A nanobody against a glutathione-dependent peroxiredoxin

This site on a glutathione-dependent peroxiredoxin from Alphaproteobacteria posed a problem of mixed chemistry. The aromatic rings of F21, on a strand, and Y82, on a helix, lay among the charges of D19, E22, K85 and E89, so a binder had to cover nonpolar surface while accommodating both acid and base. All structures and outcomes here were computed and may not reflect real binding.

Target: MKYTVGDEFPDVTFNWMDDNFEVQKADSRELFNNKKIILIGMPGAFSPTCSMMHLPSFIKSVKEFERLKIDEIFCVLVNDVYVAKVWGETTGANKAGIRIITDPLSILAETLDFEFTVKGTGLLRRLQRFTAVINNKKIEKLYFEKERGVCDMTSAQTVLKDLA

Starting nanobody, numbered sequentially along the chain: QVQLQESGGGLVQPGGSLRLSCAASGSNSDLFIVGWYRQVPGKERELVATIMPLNVTKFADSARGRFTISRGNAKNTVYLQMNNLKPEDTAVYYCWSLSPWSEGKKTWGQGTQVTVSS

A model of the two together, with the target as the first chain:
Amino acid sequence: MKYTVGDEFPDVTFNWMDDNFEVQKADSRELFNNKKIILIGMPGAFSPTCSMMHLPSFIKSVKEFERLKIDEIFCVLVNDVYVAKVWGETTGANKAGIRIITDPLSILAETLDFEFTVKGTGLLRRLQRFTAVINNKKIEKLYFEKERGVCDMTSAQTVLKDLA
Amino acid sequence: QVQLQESGGGLVQPGGSLRLSCAASGSNSDLFIVGWYRQVPGKERELVATIMPLNVTKFADSARGRFTISRGNAKNTVYLQMNNLKPEDTAVYYCWSLSPWSEGKKTWGQGTQVTVSS
């Protein structure tokens, strides 16, 4: 693990498709500057744990995080912007105000040392599941799972307990 | 190169309905993501409806519940069904399409006038 609590979040570029279906590009310095944010990372759109557990836990909790002064919740994937856009619409993340951003070249995954591959199912260069609380680019909290396919330590409930 | 042609505009009374069509032609005329903007002179374009793969749809608040968007039997056509039309729906309506091969650039039609007036 290349980054820990107390470190500055690395400078990496994200792409996403906005509410006007325009492709946007911005780096983490720009997106996270002067904000307290949550970044949730996961293996990919439309996979079971991502779609059924991790992302939904944050969608359900958006109002609670607003009361705790979280400025924005981001969800990062290695999928392309088209997959991410449609997934954000179908899950309700976009409607809830969770911005789905992409790392399609796996640069963040590699930089954080959170990258994994499962060749048999074609999960190539994916982000390991994590949740981070980042305040003005500084990592304040960082959560991982012990196993793939689990969402417990990374869930919104865990983070809400720690922030309360 | 994909070309888009809108049709179905016209004059309609308040409370009436219109069905706009967006037809694609040319090479690579498969429709992927398609939307409708409307333009009132002197104002910015407003995105009123979008259809995505697997018929995932999105609507502006001003259109929700009154407009529907669908793909035609011809795979190169998208329809905007506008019901319960109001004078504030008066605009030039443009369809646009977005191809994964065009680096995020939209292709636009030439527009069709919708006028809602008694």

Every mutation was made in the nanobody, on the running best, which was initially the starting design.

The first candidate, K106->N, replaced a CDR3 lysine that lay against target F21, hydrogen-bonded to the backbone of N20 and F21, and formed a salt bridge with E22. Set against the running best, its predicted binding was far inferior. No reliable pose emerged. Asparagine probably lacked the reach and charge to engage this strand.

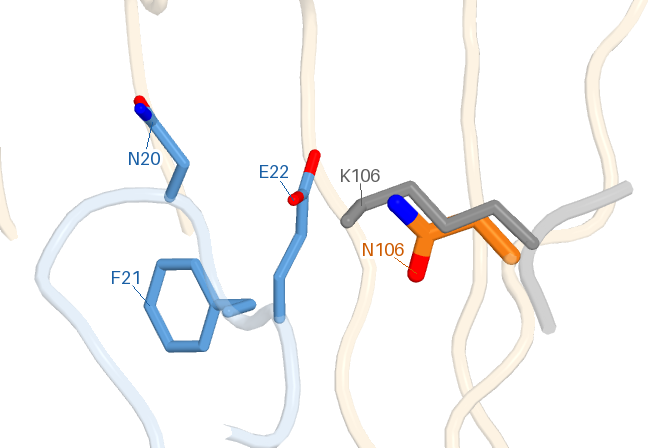
K106->N beside target N20, F21 and E22, with the old side chain gray, the new one orange and target residues blue. Throughout, dashed lines are the polar contacts of just the one model drawn; a bond that most other predictions lack is treated as absent in the text.

F32->G/K58->R altered a CDR1 ring resting on target Y82 and a CDR2 lysine that paired with D19 and E89, close to the like charge of K85. The pair appeared detrimental to predicted binding. G32 made no lasting contact, while R58 kept the salt bridges and shifted its packing from E89 to D19. Either mutation could have been responsible.

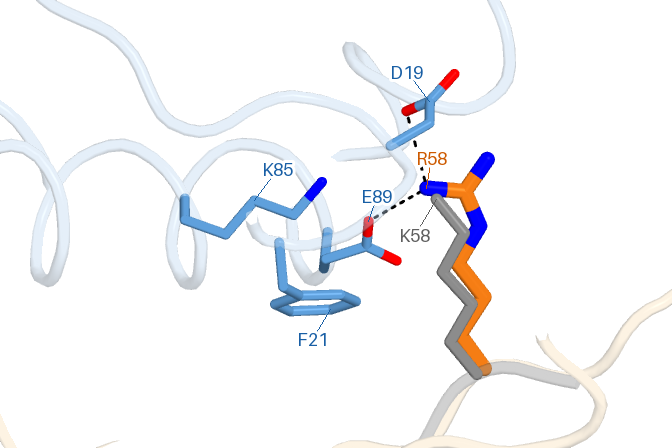
K58->R with target D19, F21, K85 and E89.

L98->I/K106->R changed a CDR3 leucine touching target M17 and Y82, along with the lysine beside E22. The variant was predicted to lower affinity. I98 exchanged M17 for F21, R106 preserved the lysine's interactions, and the backbone of binder G104 gained a hydrogen bond to target Y82. These contacts did not readily explain the decline.

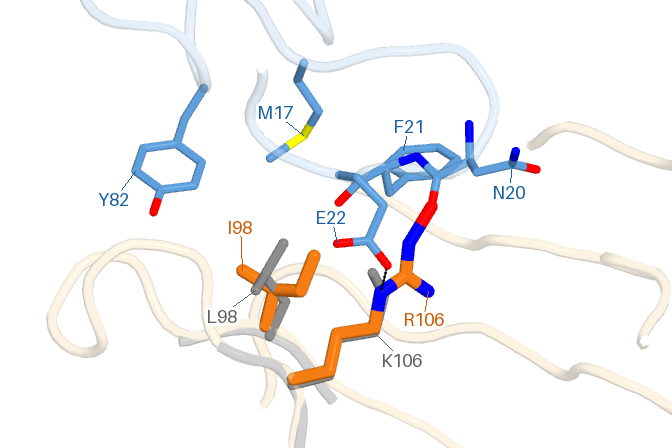
L98->I/K106->R with target M17, N20, F21, E22 and Y82.

G104->H added a side chain where CDR3 only grazed target V23 and Y82. The modelled bond with the target was stronger than in the running best, and the mutation was carried forward. H104 packed against both residues and hydrogen-bonded to Y82. A ring with polar nitrogens plausibly suited a gap bordered by valine and tyrosine.

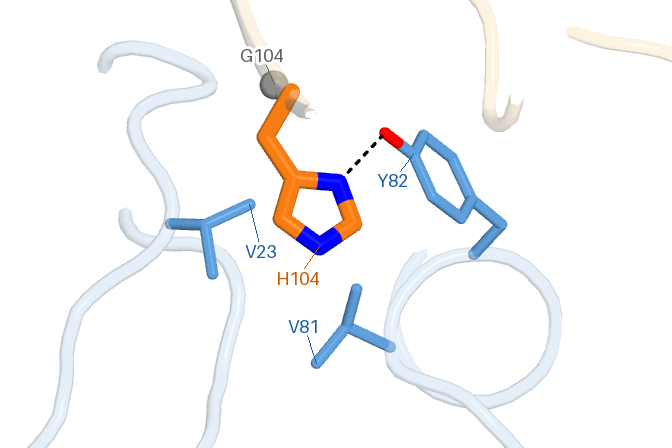
G104->H with target V23, V81 and Y82.

F32->W/V56->D enlarged the ring on target Y82 and put an acid in place of a CDR2 valine touching T90. This candidate was likely to bind much less avidly than the running best, and it gave no dependable pose. Aspartate may have been repelled by target E89, or tryptophan may have been too bulky.

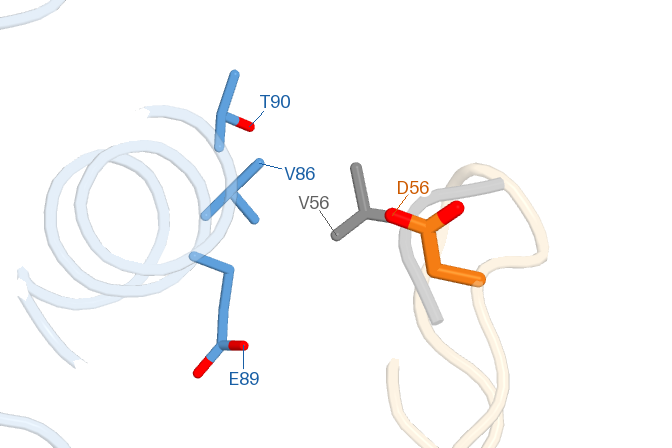
V56->D with target V86, E89 and T90.

V56->S changed only the valine on target T90. It seemed to hurt predicted binding severely. Serine held no stable contact, and binder M52 lost its packing on target V86. The valine's methyl groups probably helped seat CDR2 against the helix.

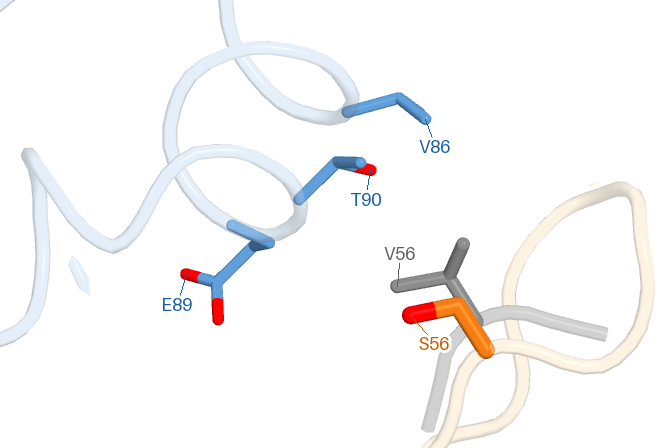
V56->S with target V86, E89 and T90.

F32->Y/T50->A added a hydroxyl to the ring on target Y82 and trimmed a CDR2 threonine touching F21. Compared with the running best, its computed binding was superior, and both mutations were kept. Each new residue retained its partner. Elsewhere, binder I33 reached target M17, framework Y37 hydrogen-bonded to the N20 backbone, and K58 packed on D19. The smaller alanine may have let the surfaces settle closer, although neither mutation was tested alone.

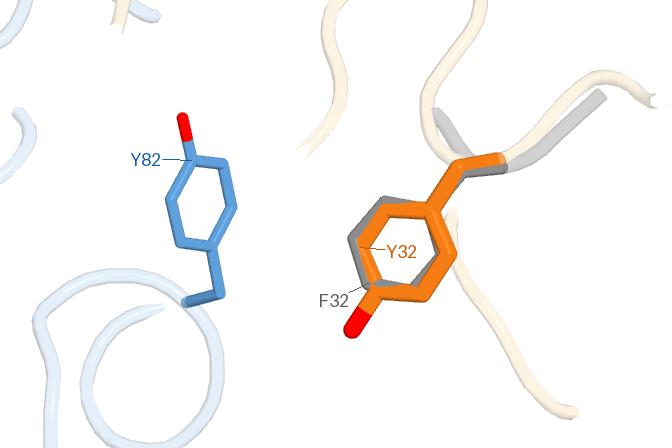
F32->Y with target Y82.

M52->W/P100->L replaced a CDR2 methionine spanning target F21, V86 and E89, and a CDR3 proline on Y82. The combination appeared highly detrimental to modelled binding. No credible pose was found. A rigid indole may not have fitted where methionine could bend, or losing proline may have loosened the loop.

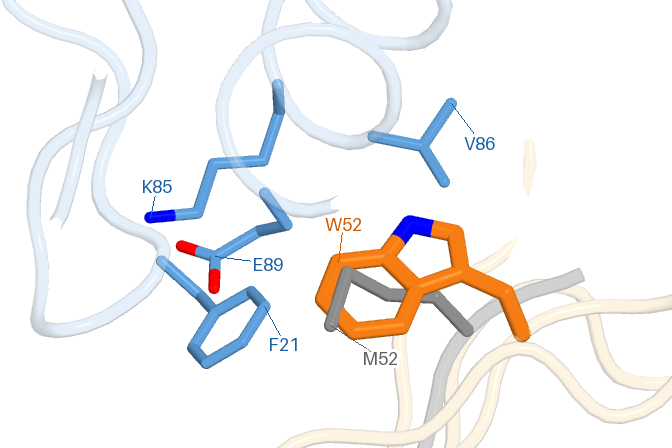
M52->W with target F21, K85, V86 and E89.

L98->V shortened the leucine lying on target M17 and Y82. The prediction classed it as affinity-lowering. Valine merely brushed M17, F21 and Y82, suggesting that it was too short to fill the space between them.

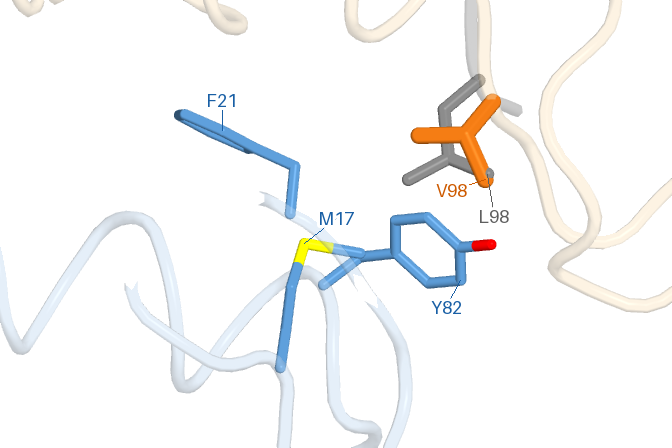
L98->V with target M17, F21 and Y82.

Y32->G/I33->F removed the ring on target Y82 and enlarged the adjacent isoleucine, which touched M17, F21 and Y82. The association was predicted to be stronger than in the running best, and both mutations were adopted. G32 had no persistent contact, but F33 kept the isoleucine's partners and extended to K85 and V86. Phenylalanine probably filled the space between strand and helix more fully, perhaps with glycine making room. Since glycine had also occurred in a weaker candidate, its value may have depended on context.

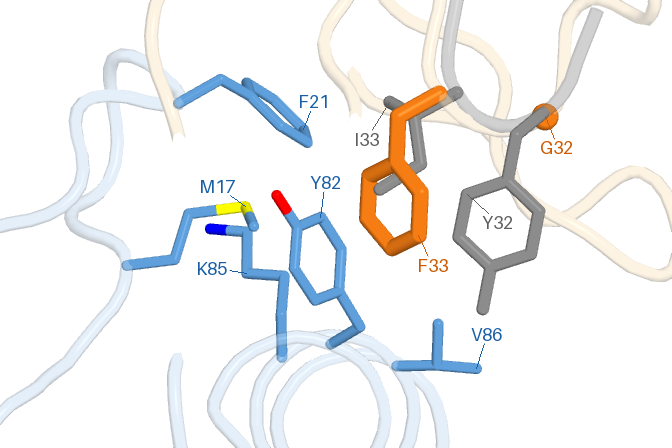
Y32->G/I33->F with target M17, F21, Y82, K85 and V86.

L98->I, this time alone, replaced the leucine on target M17 and Y82 with its isomer. The variant was expected to bind about as well as the running best, and leucine stayed. I98 packed only on M17. Its greater length may have preserved enough of the filling that valine could not supply.

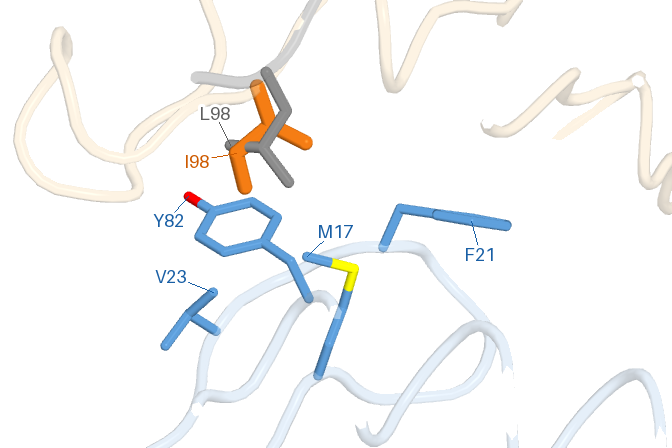
L98->I with target M17, F21, V23 and Y82.

W96->I exchanged a CDR3 tryptophan lying against target F21. The change seemed, in the prediction, to do great harm. Isoleucine scarcely reached F21, and although binder L98 now touched that ring, framework L47 and K58 lost it, and M52 left target V86. The broad indole apparently supported the whole enclosure around F21.

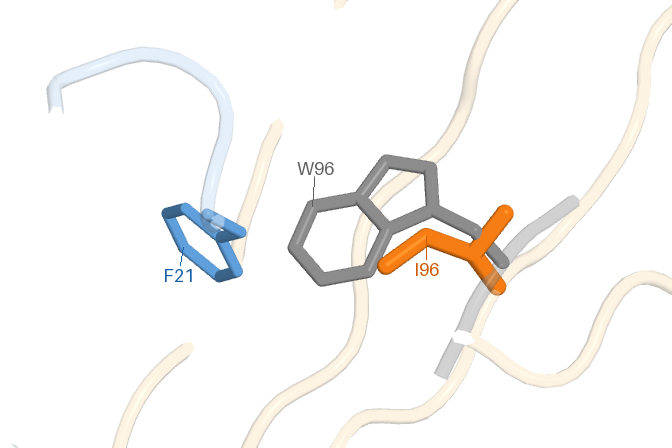
W96->I with target F21.

F33->P/K58->E replaced the ring between the target's strand and helix and reversed the charge paired with D19 and E89. Against the running best, its predicted binding was greatly inferior. P33 kept M17, F21 and Y82 but lost K85 and V86. E58 formed a salt bridge with K85 while facing the like charges of D19 and E89. Both repulsion and reduced packing could have contributed.

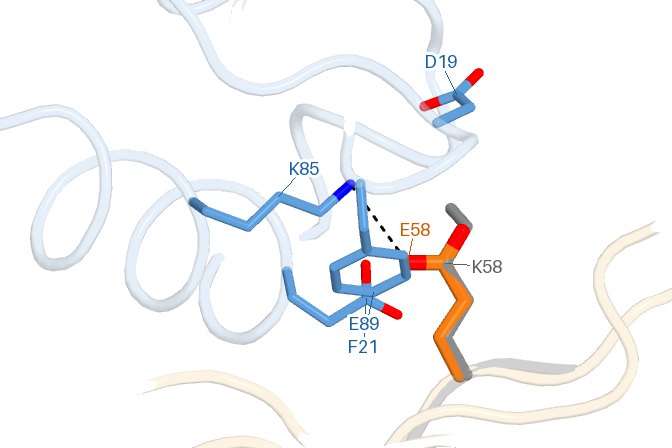
K58->E with target D19, F21, K85 and E89.

S99->I/P100->T changed a CDR3 serine whose backbone hydrogen-bonded to target Y82, and the proline resting on the same ring. The pair appeared very damaging to computed binding. Neither new residue maintained contact. Binder W101 took over packing and backbone hydrogen bonding at Y82, while L98 lost Y82 and F33 lost K85. The loop had probably rearranged into a poorer fit.

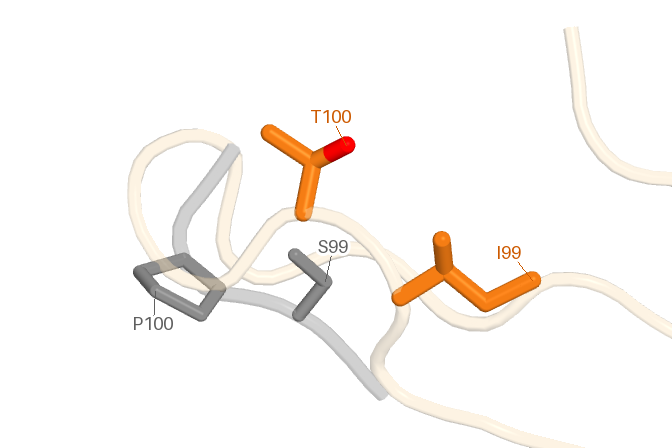
S99->I/P100->T, with the old binder laid onto the new pose and no target residue near enough to draw.

V56->S again replaced the valine on target T90, now in the updated running best. It was predicted to reduce affinity, though less drastically than before. Serine once more failed to hold contact, and binder K58 lost its packing on target D19. The repeat supported a role for nonpolar contact at T90.

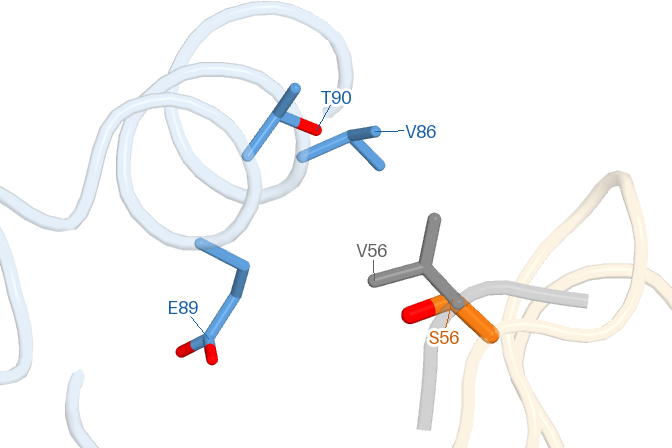
V56->S with target V86, E89 and T90.

The best design overall carried F32->G/I33->F/T50->A/G104->H. It had a confidently modelled interface and was predicted to bind far better than the starting nanobody.

Final nanobody: QVQLQESGGGLVQPGGSLRLSCAASGSNSDLGFVGWYRQVPGKERELVAAIMPLNVTKFADSARGRFTISRGNAKNTVYLQMNNLKPEDTAVYYCWSLSPWSEHKKTWGQGTQVTVSS

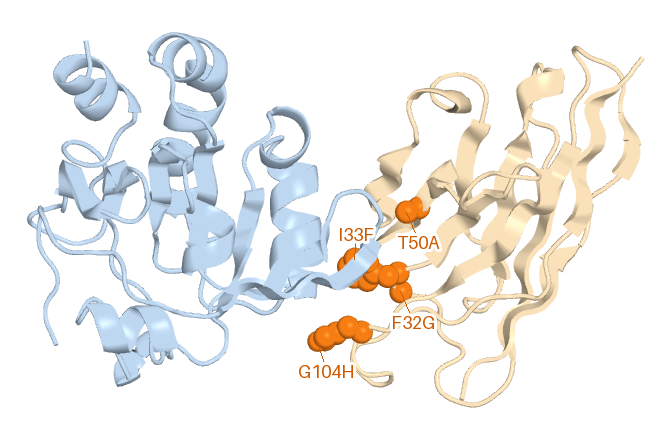
The final complex, with the target pale blue, the binder pale orange and side chains that differ from the start as orange spheres.

The predictions favored a nonpolar enclosure for target F21, built from binder W96, F33, L47, A50 and M52, with F33 also reaching the helix. Around target Y82 they favored histidine at binder position 104, leucine or isoleucine at 98, and the original S99 and P100. At the edges they favored binder V56 against T90, K58 between D19 and E89, and K106 beside E22 and the N20 and F21 backbone. They argued against shrinking binder positions 96 or 98, making 56 polar, or putting a short neutral residue at 106. Less certainly, because those mutations came in pairs, they also discouraged an acid at 58, a bulky ring at 52, and proline at 33 or its removal from 100.